User: Which surface does this 67-residue minibinder cover on its target, a DUF1499 domain-containing protein from Algihabitans?

Target: MILDLQNLTPPKKPNWHLVVPSGWAHTHAQARAPRFDVPLDILREALVAVAAEEPRCHLLALDKDARQAEFEQKSGLFGFPDRIVVEFVPLGNGASTLALYSYAVKGYWDLGVNRKRLERWLAALPAQIATLLSEEAPQVD

Starting binder: DMEEIYRFVGNPKYVEFLKRFAERYGEELVRRHYRRLLRAYREGRLPREDFGVELLKLLQHYVEENQ

Reply: It covers two largely hydrophobic stretches of target strand and loop, S75 to F80 and K106 to L111, plus target K13, mainly using its fourth helix. All structures and outcomes here are computed predictions, not laboratory measurements.

User: What about K to E at position 13 and F to K at 17, in binder helix 2? Only F17 holds a contact, with target F78.

Reply: The predicted effect is positive, so this variant becomes the parent, the design that substitutions build on. K17 still lies against target F78, plausibly through its hydrocarbon stem, while E13 makes no steady contact. Neither can be credited alone.

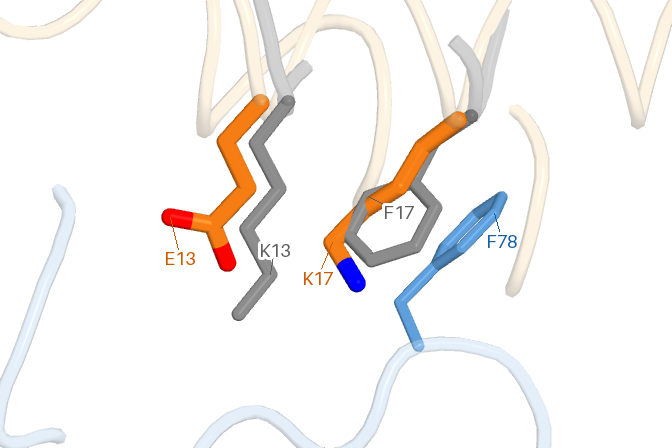
F to K at 17 and K to E at 13 with target F78; old side chains are gray, new ones orange and target residues blue. The close-ups each come from a single predicted structure, whose polar contacts are dashed; the text counts only contacts that most of the models share.

User: And L to V at 46, D to N at 50 and L to I at 56? Loop residue L46 touches target Y108 and W109. In helix 4, D50 forms a salt bridge with target K13, and L56 meets target F78 and F80.

Reply: This scores far below the parent, with no reliable binding pose. Though conservative, the substitutions remove a charge and reshape two hydrophobic contacts, which may be too much together.

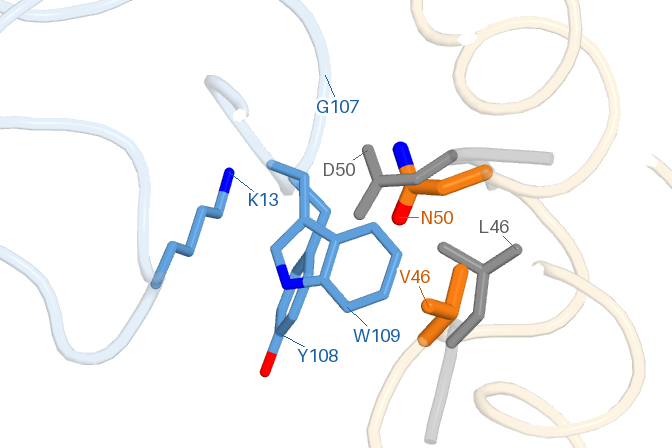
D to N at 50 and L to V at 46, with target K13, Y108 and W109.

User: Take L to V at 56, K to A at 57 and E to S at 64, all in helix 4. Like L56, K57 touches target F80; it also hydrogen-bonds to target K106's backbone. E64 grazes target G76.

Reply: The predicted effect is strongly negative, and the binder's placement becomes uncertain. Shorter side chains probably leave target F80 poorly covered.

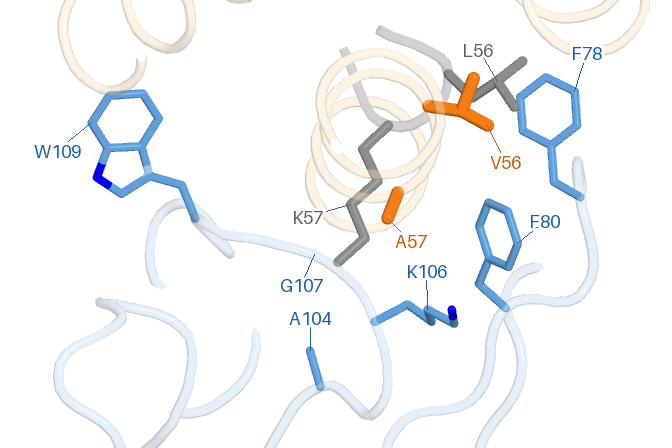
K to A at 57 and L to V at 56, with target F78, F80 and K106.

User: How about F to M at 21, L to Y at 37 and K to P at 57? Helix 2's F21 rests on target L77 and F78; helix 3's L37 brushes target W109.

Reply: It falls far below the parent, without a convincing pose. Proline cannot supply lysine's hydrogen bond and may distort helix 4.

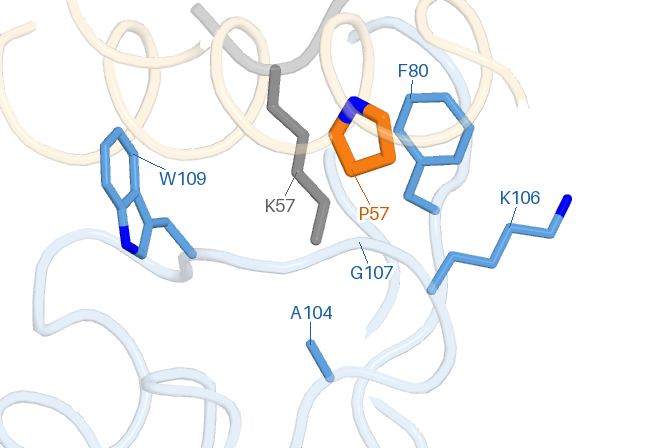
K to P at 57, with target F80 and K106.

User: What of F to L at 8, L to R at 38 and E to M at 54? Only E54, in helix 4, engages the target, lying along G107 to W109 and hydrogen-bonding to the Y108 and W109 backbone.

Reply: The predicted effect is strongly positive, making this the parent. M54 keeps the packing without the hydrogen bonds, and binder Y14, E49 and L58 gain contacts with target F80, K13 and L111, respectively. Methionine may suit this aromatic patch better than a charge, though L8 and R38 could contribute from outside the interface.

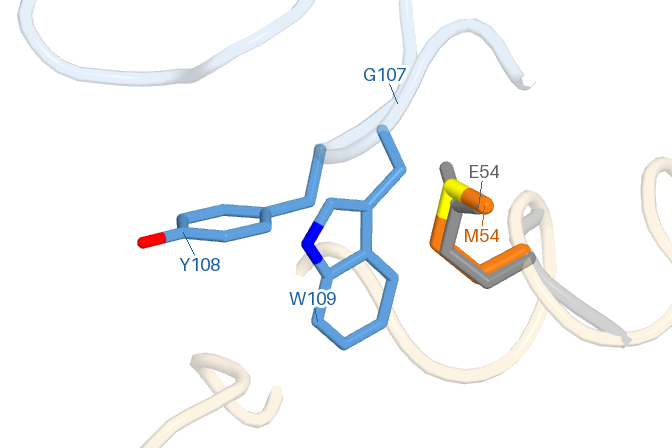
E to M at 54, with target G107, Y108 and W109.

User: Suppose P to A at 47, a loop contact with target Y108, accompanies M to E at 54.

Reply: That scores far below the parent. E54 regains its hydrogen bonds, but A47 and L46 lose target Y108, and both salt bridges to target K13 disappear. This fits a preference for methionine, although losing proline may also loosen the loop.

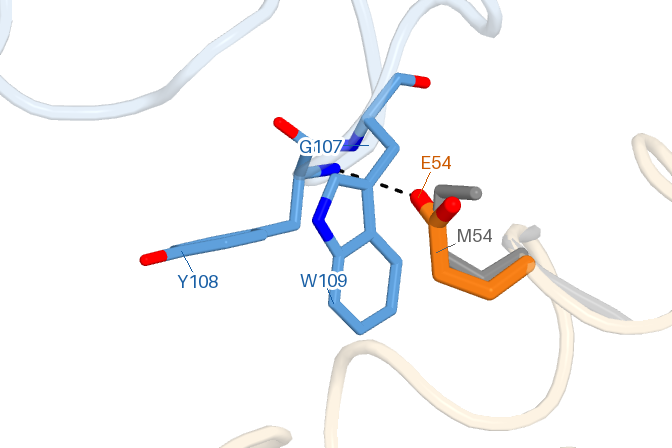
M to E at 54, with target G107, Y108 and W109.

User: And D to G at 50 with E to Q at 64? Besides its salt bridge, D50 touches target G107 and Y108.

Reply: The predicted effect is sharply negative. Neither new residue holds a contact, and binder L46 loses target W109. Glycine removes the charge and probably destabilizes the helix.

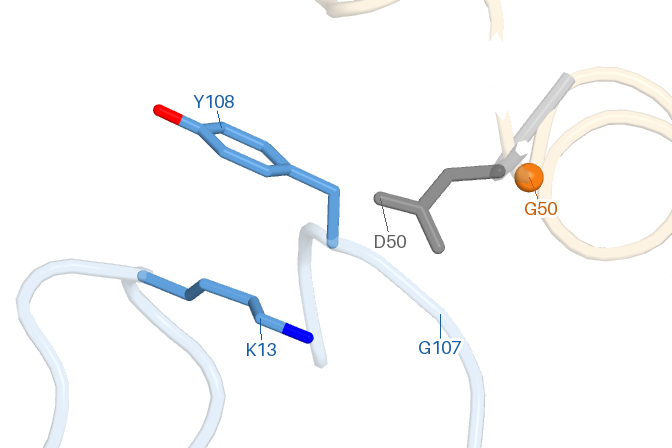
D to G at 50, with target K13, G107 and Y108.

User: Consider F to Y at 21, E to N at 49 and K to Y at 57. E49, in helix 4, pairs with target K13.

Reply: The variant lands far below the parent, with no dependable pose. Tyrosine may fit poorly where slender K57 reaches the target backbone, but the other substitutions could also be responsible.

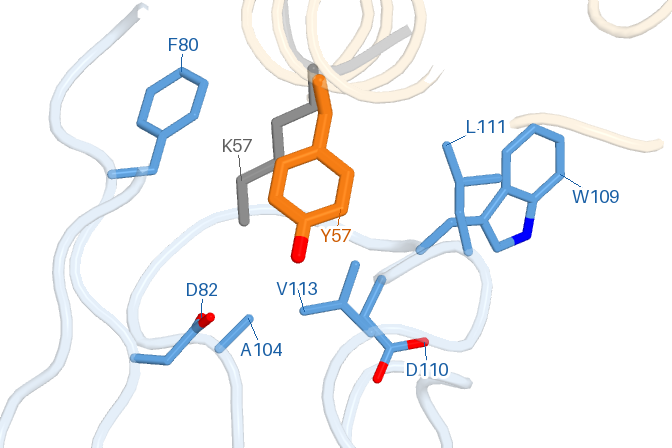
K to Y at 57, with target F80, W109 and L111.

User: What about A to F at 40, R to L at 45 and E to K at 65? Helix 3's A40 and loop residue R45 skim target W109; helix 4's E65 skims target K116.

Reply: The predicted effect is neutral, and the parent stays. F40 packs against target W109, L45 remains marginal, and K65 approaches positively charged target K116. Added packing and repulsion might cancel.

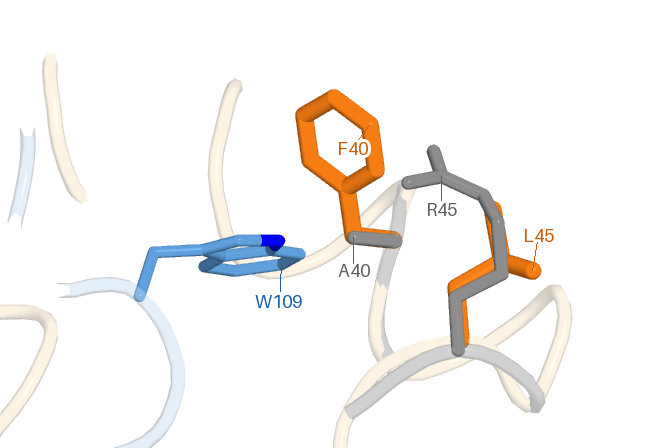
R to L at 45 and A to F at 40, with target W109.

User: How does L to F at 37 fare with L to Y at 46? Both leucines reach target W109, L37 only faintly.

Reply: It scores below the parent. Y46 keeps target Y108, but both positions lose W109, and the salt bridges to target K13 go. A ring may fit this loop site less well than leucine.

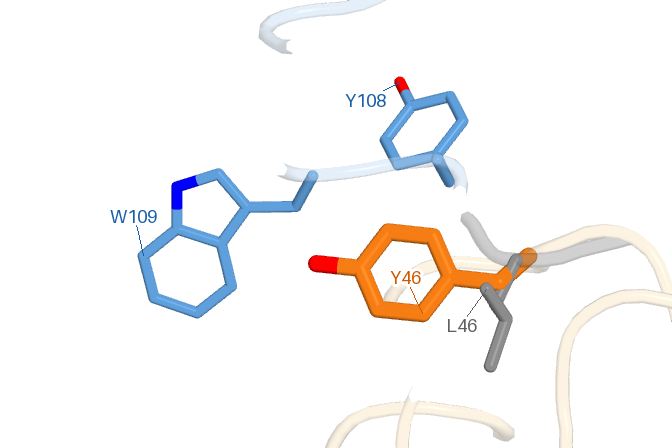
L to Y at 46, with target Y108 and W109.

User: And Y to L at 14, where helix 2 touches target F80, with L to F at 46?

Reply: The predicted effect is negative. L14 retains target F80, while F46, like tyrosine, keeps target Y108 but loses W109. Leucine's branched shape seems better at reaching both.

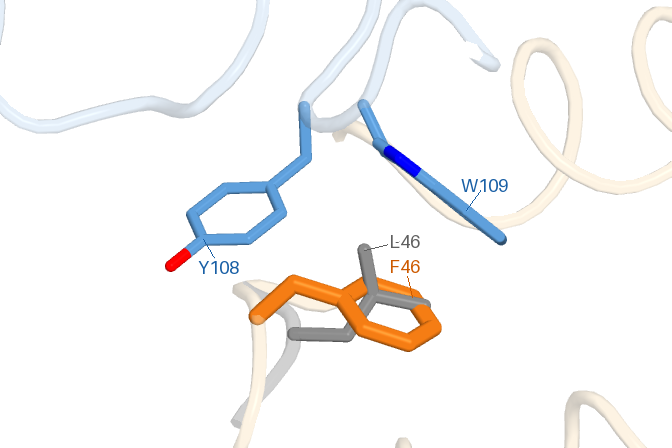
L to F at 46, with target Y108 and W109.

User: Take R to F at 45 and Q to I at 60. Helix 4's Q60 hydrogen-bonds to target S75 and the backbone of L77 and F78.

Reply: This comes out far below the parent. F45 stays peripheral, and I60 packs against target L77, F78 and F80 without hydrogen bonds, probably leaving backbone groups covered but unpartnered.

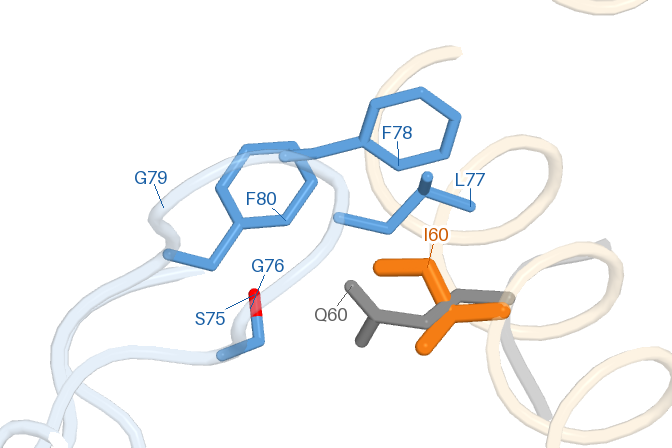
Q to I at 60, with target S75 through F80.

User: What about Q to E at that same position 60, with E to N at 64, beside target G76?

Reply: It scores above the parent and replaces it. E60 keeps glutamine's hydrogen bonds, N64 has no steady contact, and binder E49 loses its salt bridge. A carboxylate may accept those hydrogen bonds more strongly, but the contacts alone don't explain the gain.

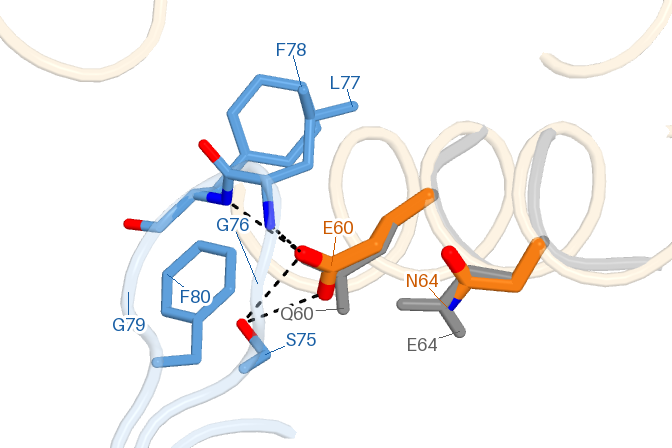
Q to E at 60 and E to N at 64, with target S75 through F80.

User: Suppose L to R at 46 and E to N at 60, changing contacts with both target stretches.

Reply: The predicted effect is heavily negative, and the pose shifts. R46 loses target Y108 and W109, while N60 hydrogen-bonds only to target L77. Asparagine is probably too short, and arginine a poor substitute for hydrophobic leucine.

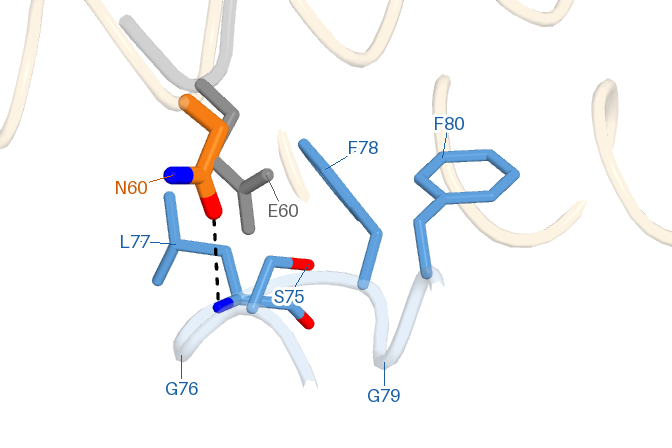
E to N at 60, with target S75 through F80.

User: And D to I at 50 with L to Y at 56, the partners of target K13 and of target F78 and F80?

Reply: That drops far below the parent and cannot be placed reliably. Lost charge pairing and crowding by tyrosine are both plausible causes.

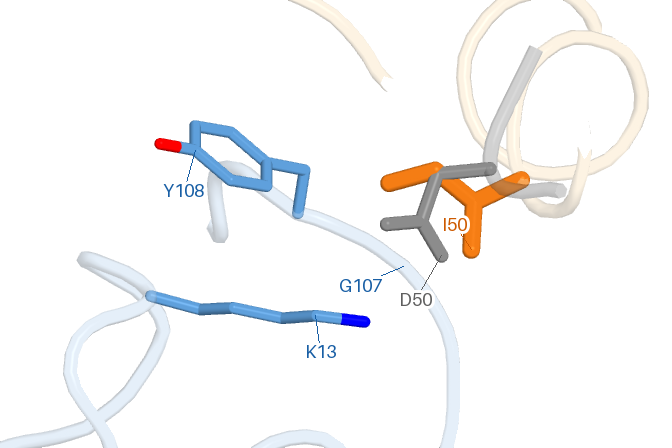
D to I at 50, laid onto the earlier design's pose, with target K13, G107 and Y108.

User: What if D to I at 50 comes instead with F to L at 21, against target L77 and F78?

Reply: Again the predicted effect is strongly negative. I50 touches target G107 and Y108 without a salt bridge, L21 loses target L77, and binder Y14, K17 and L46 shed contacts. Packing alone seems unable to replace aspartate, though the smaller residue at 21 may share the blame.

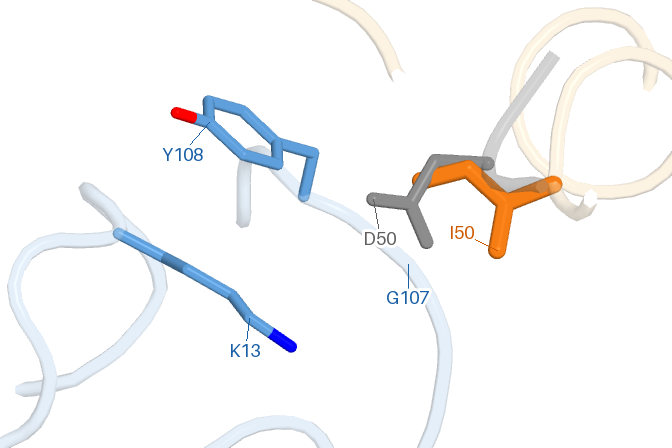
D to I at 50, with target K13, G107 and Y108.

User: How about L to A at 56 and E to R at 60, which both touch target F78?

Reply: The variant scores far below the parent, with no trustworthy pose. Alanine likely leaves a hydrophobic gap, and arginine donates hydrogen bonds where the target appears to want an acceptor.

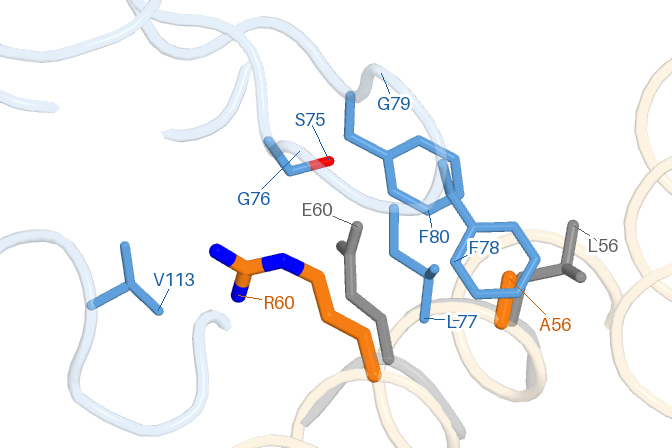
E to R at 60 and L to A at 56, with target S75 through F80.

User: And F to P at 21 with K to L at 57, beside target F78 and F80 respectively?

Reply: The predicted effect is negative, by a wide margin. P21 keeps only target F78, and L57 keeps target F80 but loses the bond to K106. Binder E60 gains a hydrogen bond to target G76's backbone, apparently too little to offset those losses and possible strain in helix 2.

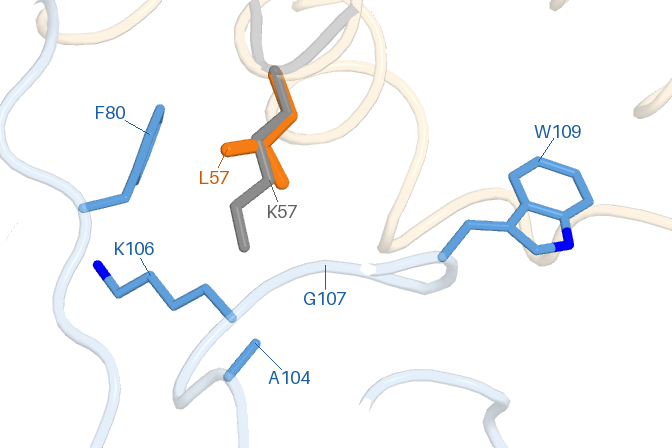
K to L at 57, with target F80 and K106.

User: Which design comes out best?

Reply: The current parent, which scores far above the start and has a confidently predicted interface. It carries F to L at 8, K to E at 13, F to K at 17, L to R at 38, E to M at 54, Q to E at 60 and E to N at 64.

Final binder: DMEEIYRLVGNPEYVEKLKRFAERYGEELVRRHYRRLRRAYREGRLPREDFGVMLLKLLEHYVNENQ

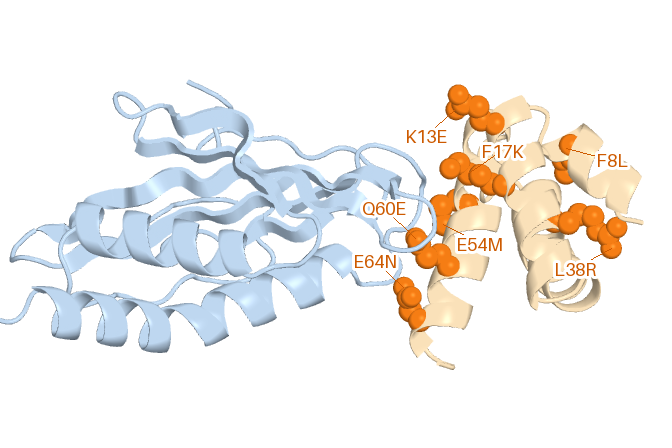
The final complex, with the target pale blue, the binder pale orange and side chains that differ from the start as orange spheres.

User: So what does this target want from a binder?

Reply: Because substitutions come in groups, single-position preferences are inferences. The predictions favor hydrophobic cover for the target's aromatic residues: binder L46, P47 and M54 around target Y108 and W109, and binder Y14, F21, V53 and L56 around target F78 and F80.

They also favor polar anchors along helix 4: aspartate at 50 for target K13, lysine at 57 for target K106's backbone, and a long hydrogen-bond acceptor at 60, glutamate or glutamine, for target S75 and the nearby backbone. They disfavor variants that remove those anchors, put rings or arginine at 46, replace F21 or L56, or introduce proline into the contacting helices.